The starting design is a nanobody modelled against a bacterial protein containing an Activator of Hsp90 ATPase homologue 1/2-like C-terminal domain.

Target sequence: MAKKLLTYEIDINASPEKVWHTMLDKETYEQWTAVFSAGSTYEGSWEEGAEIHFFDPDKSGMKAEIAENRLHEYISIKHLSMLQNGESVTGDEEWFPSYENYTFTKENDGTHLLVELEIPEEWAEMFDDMWPKGLQKVKELAES

Starting nanobody: EVQLVESGGGLVQAGGSLRLSCVASGITVADRTLAWYRQPPGNERDWVATIYQDKTFYADSVKGRFTVSRDNAKNTLYLQMNSLEPEDTATYYCWDMFLFIWGQGTLVTVSS

Co-folded model of the target and the binder:
């Protein structure tokens, strides 16, 4: 399986601080990620070096580490393994580590949000549909 | 416990058709992103098809010959395989984007 670097971006009429909290705080995180999969959530911390697990209600998802956290500016999520029933599973080592990075740049009175992520090439067409919808939801939540 | 159980494989002549089924338990297939993968003998697993919302996506090698679909009432994912070729010989697995178990799969053998 080959990995592909994808980028998605959106301009939001809200401060970088507001956009950051809209994306990462659990209540709003669960709202915008529902575009990808209903019931998506996380357990853990966004602090640099912290372990964080992203999963659906069946505790299936990804185990990750926060590689970098520059408050209201940049966050780098280093995905380490798949999870099933809360436990790391084997058979996917060629995909990991895989990075998902968010950049929040202040532009005028708003924010330019950039998402960069590495994914298996076969997921690209699906993500090109999902991510613009997800980012539009972030914009709606941050501007309200 | 979440399970995905594949069936419908078998021996078929080139040019023939088969329909594979993947019955889910412990999850509901409606609105999930689901895929078929296959593993040819002695090779790595290859992506075949994905169903996401009302959209379907196919590997180039199977476009026009294979159709992925689901029946939410039966909690089942299907792969209709037409115009089969010997190169389609593989063990076929269904897969949920967030489930990372590979069941036993169902073997499809296409003879010339």
């Amino acid at each position: 399986m080959a990995k592909k670097l994808l980028t998605y971006e959106i301009d939001i009429n809200a401060s970088p601080e507001k956009v950051w909290h809209t994306m990462l705080d659990k209540e709003t995180y669960e709202q915008w990620t529902a575009v990808f999969s209903a019931g998506s959530t996380y357990e853990g911390s966004w602090e640099e070096g912290a372990e964080i697990h992203f999963f659906d209600p069946d505790k299936s998802g990804m185990k990750a580490e926060i590689a970098e956290n520059r408050l209201h500016e940049y966050i780098s999520i280093k995905h380490l393994s798949m999870l099933q029933n809360g436990e790391s599973v084997t058979g996917d080592e060629e995909w990991f580590p895989s990075y998902e990075n968010y950049t929040f740049t202040k532009e005028n009175d708003g924010t330019h949000l950039l998402v960069e992520l590495e994914i298996p090439e076969e997921w690209a067409e699906m993500f090109d549909d999902m991510w613009p919808k997800g980012l539009q939801k972030v914009k709606e939540l941050a501007e309200s | 416990e979440v399970q995905l159980v594949e069936s419908g494989g078998g021996l078929v002549q080139a040019g023939g058709s088969l329909r594979l089924s993947c019955v889910a338990s412990g999850i509901t297939v409606a609105d999930r992103t689901l895929a078929w993968y296959r593993q040819p003998p002695g090779n790595e697993r290859d992506w075949v098809a994905t169903i996401y919302q009302d959209k379907t996506f196919y590997a180039d090698s199977v476009k026009g010959r294979f159709t992925v679909s689901r029946d939410n009432a039966k909690n089942t994912l299907y792969l209709q395989m037409n115009s089969l070729e010997p190169e389609d010989t593989a063990t076929y697995y269904c897969w949920d984007m967030f489930l990372f178990i590979w069941g036993q799969g169902t073997l499809v053998t296409v003879s010339s």

Residues are numbered sequentially along each chain, not by an antibody scheme. All structures and binding effects here come from computation, not experiment.

The nanobody's CDR2 lies along a target helix, with Tyr52, Lys55 and Phe57 covering the stretch from Glu125 to Met130. Binder Thr33 and Met97 also meet the target's Met126, while framework Tyr37 and Trp47 reach its Glu122. CDR3 extends toward the target's Ser60, Gly61 and Met82, and Arg32 in CDR1 forms a salt bridge with target Asp56.

## Positions 55, 57 and 101

What do p.Lys55His, p.Phe57Tyr and p.Ile101His do together? In CDR2, Lys55 pairs with target Asp129 but sits near the like-charged Lys133, and Phe57 rests on the target's Glu125 and Met126. Ile101 in CDR3 grazes target Gln84.

Predicted affinity holds steady, so the starting design remains the current lead. Tyr57 gains a hydrogen bond to target Asp129, but the salt bridge goes and binder Tyr52 loses its hold on that aspartate. Gains and losses may cancel.

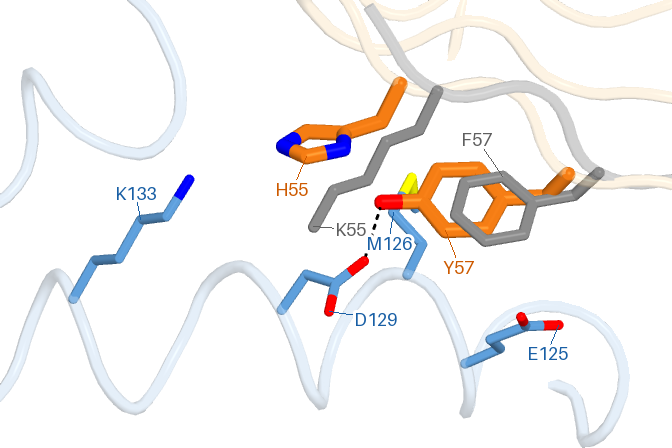
The changes p.Phe57Tyr and p.Lys55His near target Glu125, Met126, Asp129 and Lys133, with old side chains gray, new ones orange and target residues blue. Here and below, any dashes link polar atoms that lie close in one sampled model; the text counts only contacts that most of the models share.

## Positions 27 and 57

How does a mutant with p.Ile27Val and p.Phe57Trp fare? Ile27 in CDR1 only brushes target Asp58, while Phe57 lies against the helix.

Predicted affinity falls. Trp57 keeps the same partners, but binder Tyr52 loses contact with target Met126 and Asp129. The larger ring may displace its neighbour, though the two changes are not separated.

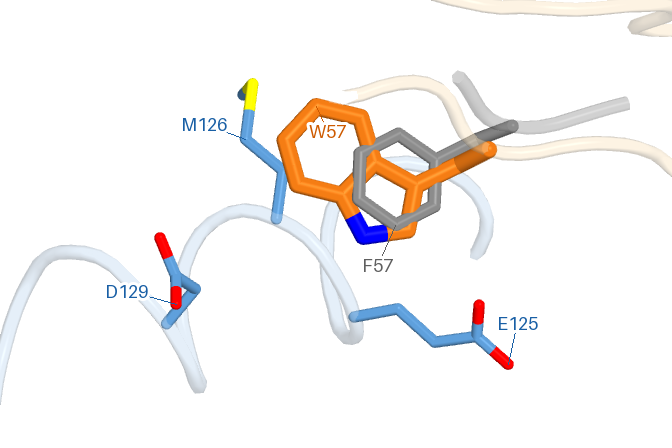
The change p.Phe57Trp beside target Glu125, Met126 and Asp129.

## Positions 50, 52 and 100

What follows from p.Thr50Asp, p.Tyr52Trp and p.Phe100Val? Thr50 in CDR2 skims target Met126. Tyr52 covers the target's Met126, Asp129 and Met130, hydrogen bonding to the aspartate, and Phe100 in CDR3 lies on target Gly61 and Met82.

Predicted affinity falls sharply, and no reliable binding arrangement emerges. A carboxylate near an already acidic helix could be costly, but no single change can be blamed.

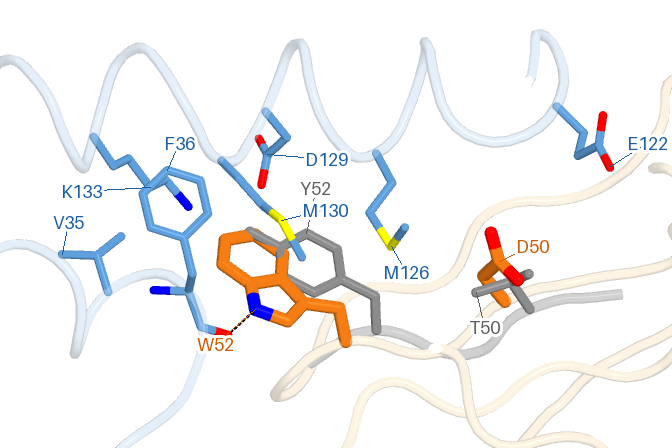
The changes p.Tyr52Trp and p.Thr50Asp with target Glu122, Met126, Asp129 and Met130.

## Positions 52, 98 and 100

What about p.Tyr52Arg, p.Phe98Trp and p.Phe100His? These replace the tyrosine on the helix and the CDR3 rings touching target Ser37 (from Phe98) and target Gly61 and Met82 (from Phe100).

The result is a steep fall in predicted affinity, with the complex too uncertain to read. Disturbing both patches at once may leave too little to anchor the nanobody.

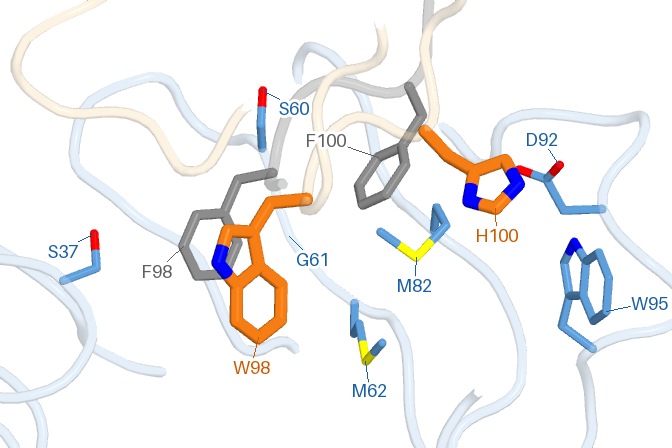
The changes p.Phe100His and p.Phe98Trp near target Ser37, Gly61 and Met82.

## Position 33

Does p.Thr33Val matter on its own? This CDR1 threonine leans on target Met126.

Predicted affinity is essentially unchanged, and the starting design stays. Valine is similar in size and makes the same contact, so the hydroxyl appears dispensable.

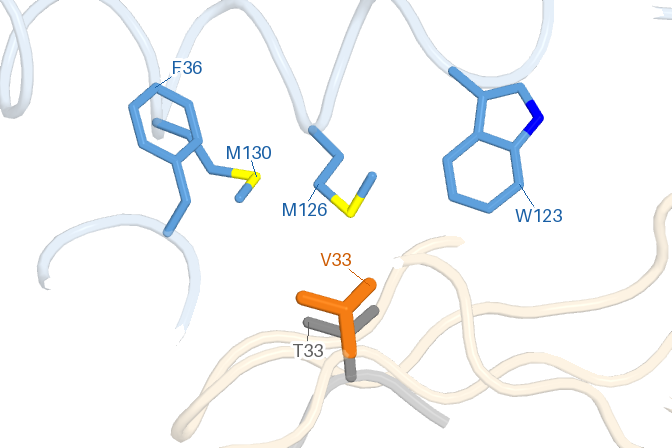
The change p.Thr33Val beside target Phe36, Met126 and Met130.

## Positions 52 and 57

What happens when p.Tyr52Trp is paired with p.Phe57Tyr? Both old rings touch target Met126, and Tyr52 also hydrogen bonds to target Asp129.

Predicted affinity rises, and this mutant becomes the current lead. Trp52 spreads over the target's Val35, Asp129, Met130 and Lys133 and hydrogen bonds to the Val35 backbone, as does binder Gln53. Tyr57 takes over the bond to target Asp129. The pair plausibly divides the work, with the indole covering more surface and the hydroxyl serving the carboxylate, but neither is tested alone.

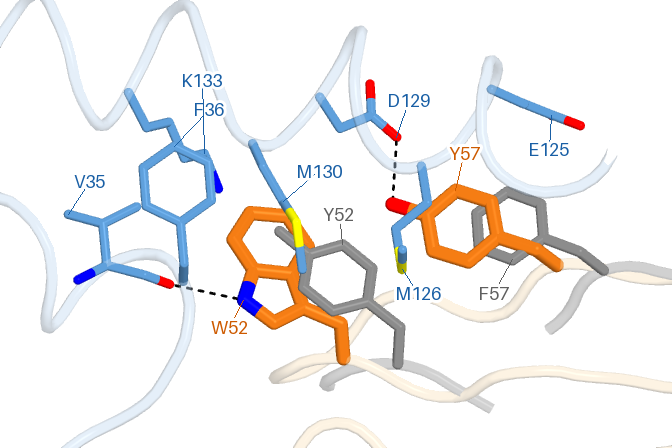
The changes p.Tyr52Trp and p.Phe57Tyr with target Val35, Met126, Asp129 and Met130.

## Positions 33 and 101

How does the current lead take p.Thr33Val with p.Ile101Leu? Thr33 now hydrogen bonds to the target's Phe36 backbone and touches its Met126 and Met130. Ile101 skims target Ser60 and Gln84.

Predicted affinity stays level, and neither change is kept. Val33 retains only target Met126, while Leu101 remains peripheral. The threonine's extra contacts seem to be worth little.

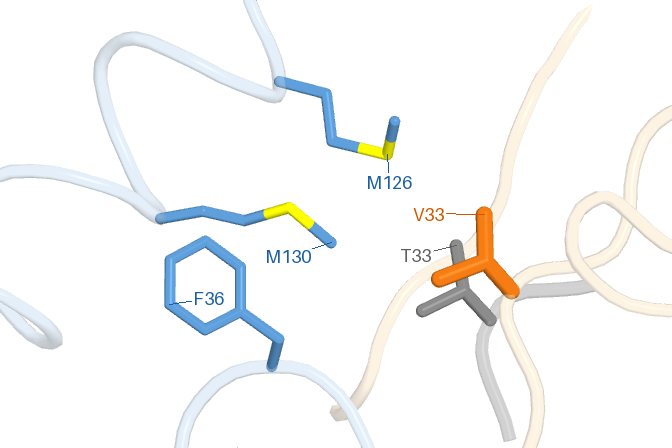
The change p.Thr33Val near target Phe36, Met126 and Met130.

## Positions 33, 55 and 100

What comes of combining p.Thr33Val, p.Lys55His and p.Phe100Ala? Thr33 sits as just described, Lys55 forms a salt bridge with target Asp129, and Phe100 rests on the target's Met62, Met82 and Trp95.

Predicted affinity rises, and all three changes enter the current lead. The contacts do not explain this: Val33 keeps only target Met126, His55 hardly reaches the helix, and Ala100 keeps only target Met82. A smaller residue at 100 may let CDR3 settle more easily, but its share is not isolated.

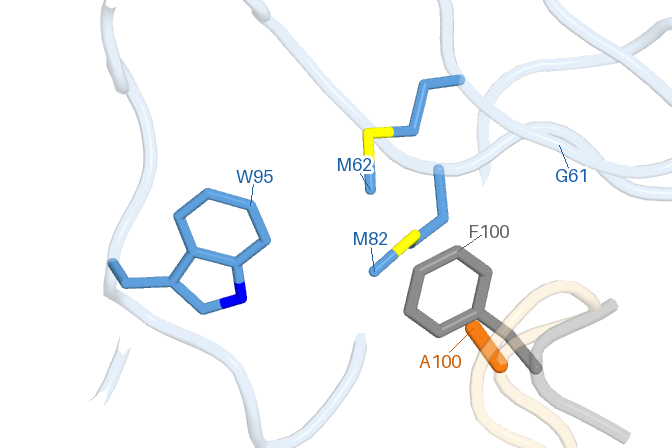
The change p.Phe100Ala beside target Met62, Met82 and Trp95.

## Position 98

What does p.Phe98Trp do alone? In the current lead, Phe98 makes only glancing contact with target Ser60 and Gly61.

There is no real shift in predicted affinity, so phenylalanine stays. Trp98 forms a hydrogen bond with target Gly61, but it runs between the backbones, and the larger ring seems to add little.

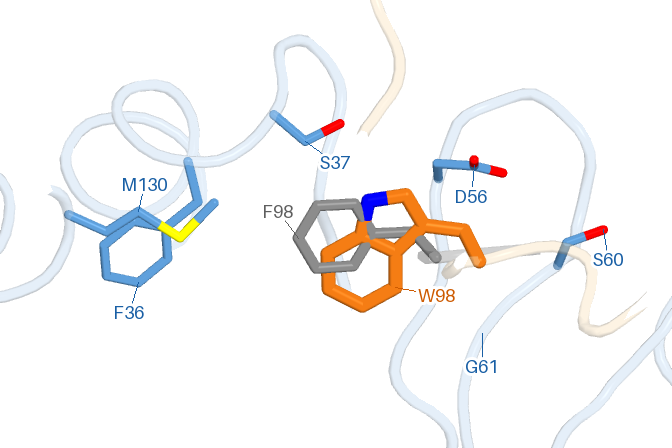
The change p.Phe98Trp near target Ser37, Ser60 and Gly61.

## Positions 52, 98 and 99

How do p.Trp52Arg, p.Phe98Trp and p.Leu99Lys play out? Trp52 hydrogen bonds to the target's Phe36 backbone and covers its Met126, Asp129 and Met130. Phe98 grazes target Ser60 and Gly61, and Leu99 rests on that serine.

Predicted affinity falls. Lys99 gains a salt bridge with target Asp58, but Arg52 makes none with target Asp129, and binder Gln53 loses its bond to the target's Val35 backbone. Since p.Phe98Trp alone is neutral, suspicion rests on the new charges, perhaps because arginine covers methionines less well than an indole does.

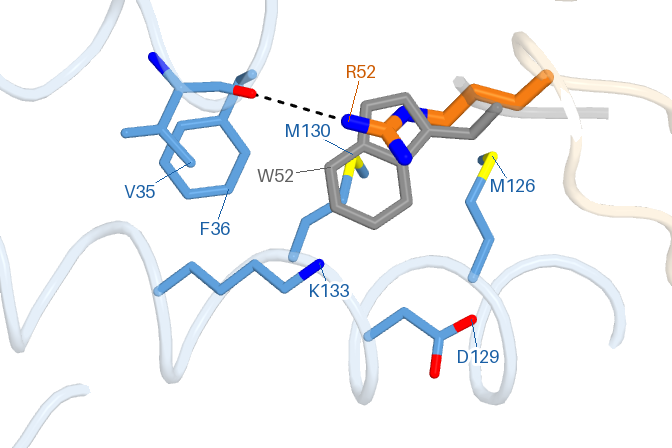
The change p.Trp52Arg with target Val35, Met126, Asp129 and Met130.

## Positions 99 and 101

What is the effect of p.Leu99Val with p.Ile101Val? Leu99 contacts target Ser60, and Ile101 just reaches target Gln84.

Predicted affinity hardly moves, and the current lead stands. Both valines brush target Gln84, which binder Val2 now touches too. Aliphatic bulk seems to matter little along this polar edge.

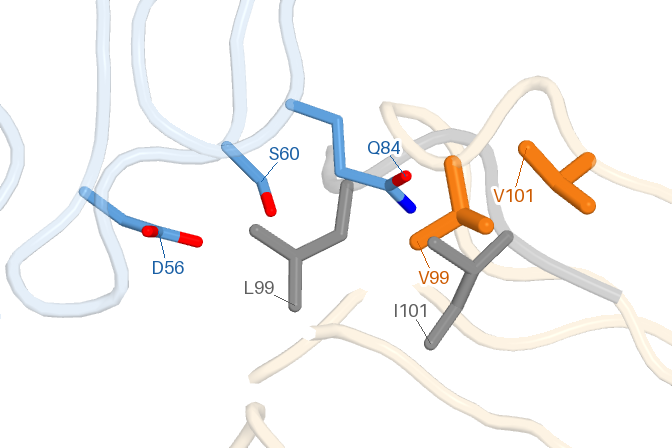
The changes p.Leu99Val and p.Ile101Val near target Ser60 and Gln84.

## Positions 27, 31 and 57

Where do p.Ile27Asn, p.Asp31Gln and p.Tyr57Gln take the design? In CDR1, Ile27 and Asp31 lightly touch target Asp58 and Ser37, respectively. Tyr57 lies across the target's Glu125, Met126 and Asp129, hydrogen bonding to the last.

Predicted affinity falls a long way, and the nanobody cannot be placed with confidence. Losing the well-engaged ring at 57 is a plausible cause, although the CDR1 changes could also disturb their loop.

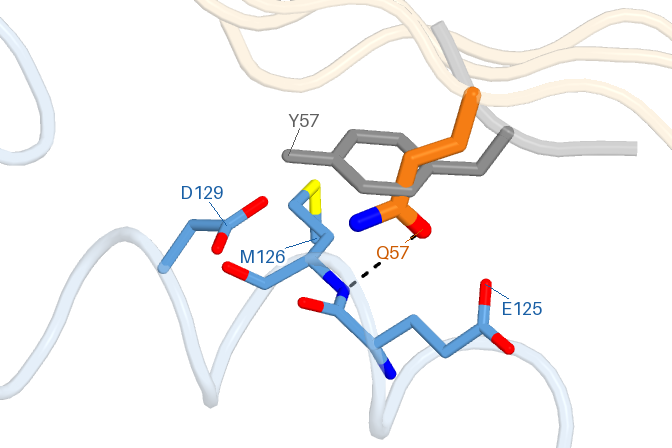
The change p.Tyr57Gln beside target Glu125, Met126 and Asp129.

## Position 57

What does p.Tyr57His do by itself? It puts a smaller ring where tyrosine covers target Glu125 and Met126 and bonds to target Asp129.

Predicted affinity falls sharply. Yet His57 hydrogen bonds to both acidic residues and still touches the methionine, so the contacts hardly account for the loss. It stops packing against target Asp129, and binder Val33 shifts from target Met126 to Met130. The fit of a six-membered ring may matter more here than added hydrogen bonds.

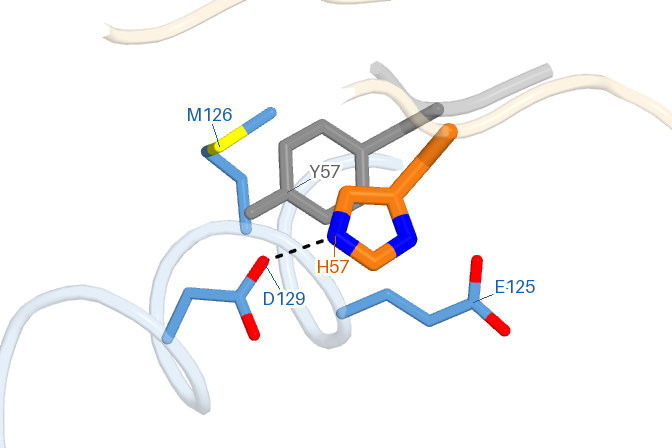
The change p.Tyr57His with target Glu125, Met126 and Asp129.

## Position 101

And p.Ile101His alone? The isoleucine, late in CDR3, still only grazes target Gln84.

This time predicted affinity rises, making the mutant the current lead. His101 hydrogen bonds to the target's Thr90 backbone and lies against its Gly91. Binder Phe98 moves onto target Met82, and Ala100 onto target Val89. An imidazole can bond to exposed backbone as isoleucine, leucine and valine cannot. The same histidine made no such bond in the first mutant, so its benefit probably depends on its surroundings, perhaps on the small Ala100.

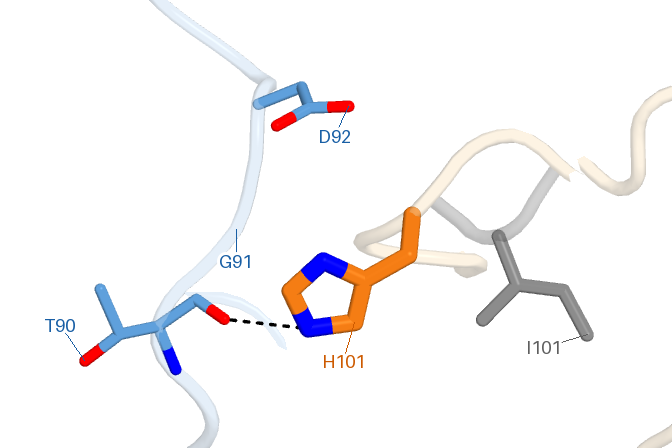
The change p.Ile101His near target Thr90, Gly91 and Asp92, with the old binder laid onto the new pose.

## Positions 28, 33 and 53

How do p.Thr28Ile, p.Val33Leu and p.Gln53Arg fare? Thr28 in CDR1 skims target Asp58, Val33 meets target Met126, and Gln53 in CDR2 hydrogen bonds to the target's Val35 backbone.

Predicted affinity falls steeply, leaving no trustworthy model of the complex. All three side chains grow, so crowding is possible, but the cause is unresolved.

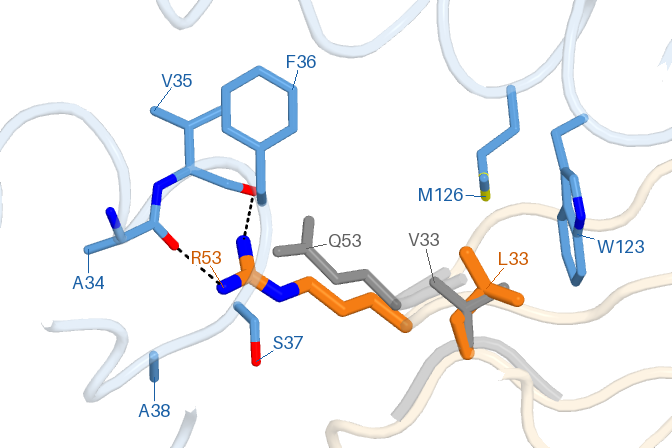
The changes p.Gln53Arg and p.Val33Leu near target Val35, Phe36 and Met126.

## Positions 32, 33 and 98

What results from p.Arg32His, p.Val33Leu and p.Phe98Tyr? Arg32 forms salt bridges with target Asp56 and Asp58, and Val33 touches target Met126. Phe98 now nestles among the target's Ser60, Gly61, Met62 and Met82, its backbone bonded to target Gln84.

The fall in predicted affinity is large, and the current lead is retained. His32 offers only hydrogen bonds to the aspartates. Leu33 and Tyr98 keep their predecessors' partners, but binder Trp52 slips off target Asp129. Weaker charge pairing is a likely contributor, though bulk at 33 or the added hydroxyl may also cost something.

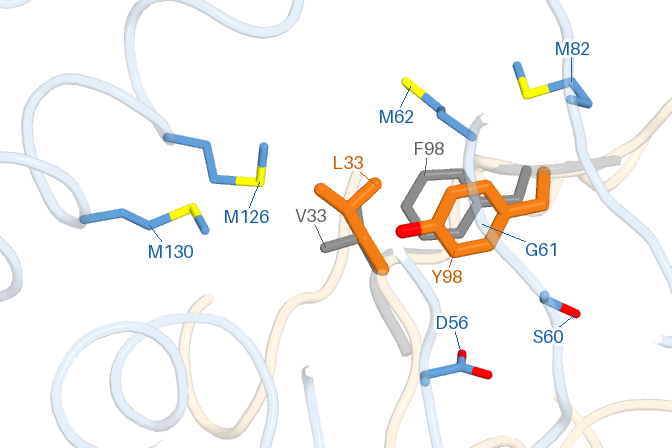
The changes p.Phe98Tyr and p.Val33Leu with target Ser60, Met62, Met82 and Met126.

## What the predictions favor

The best design overall carries p.Thr33Val, p.Tyr52Trp, p.Lys55His, p.Phe57Tyr, p.Phe100Ala and p.Ile101His. Its predicted affinity is far above that of the start, and its interface is modelled with confidence.

Final nanobody: EVQLVESGGGLVQAGGSLRLSCVASGITVADRVLAWYRQPPGNERDWVATIWQDHTYYADSVKGRFTVSRDNAKNTLYLQMNSLEPEDTATYYCWDMFLAHWGQGTLVTVSS

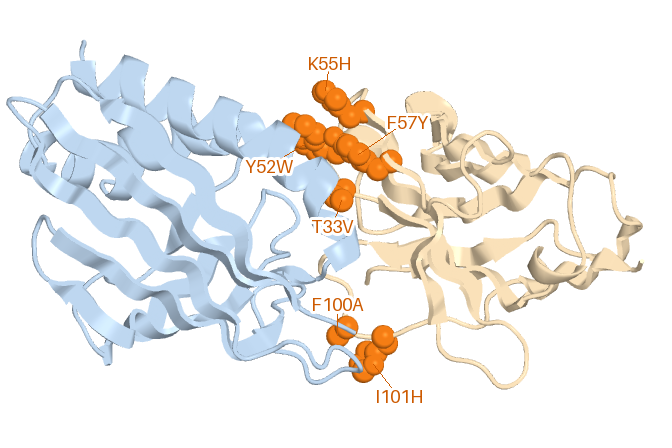
The final complex, with the target pale blue, the binder pale orange and side chains that differ from the start as orange spheres.

On the target helix bearing Met126, Asp129 and Met130, the predictions favor binder Trp52 with Tyr57, supplying broad aromatic cover and a hydroxyl for the aspartate. A compact valine or threonine fits at binder position 33, and a salt bridge from position 55 appears unnecessary. Binder Tyr37, Trp47 and Met97 complete this patch at target Glu122 and Trp123, though they are never varied.

Across the target's loops, the favored design keeps the positive Arg32 facing target Asp56 and Asp58, and Gln53 bonded to the backbone of nearby target Val35. In CDR3 it combines an aromatic residue at 98 against target Met62 and Met82, a small Ala100, and His101 bonded to the target's Thr90 backbone.

The clearest thing to avoid is histidine at binder position 57. Glutamine or tryptophan there, arginine at 52, leucine at 33 and loss of Arg32 also accompany lower predicted affinity, but only in combinations, so those warnings are less certain.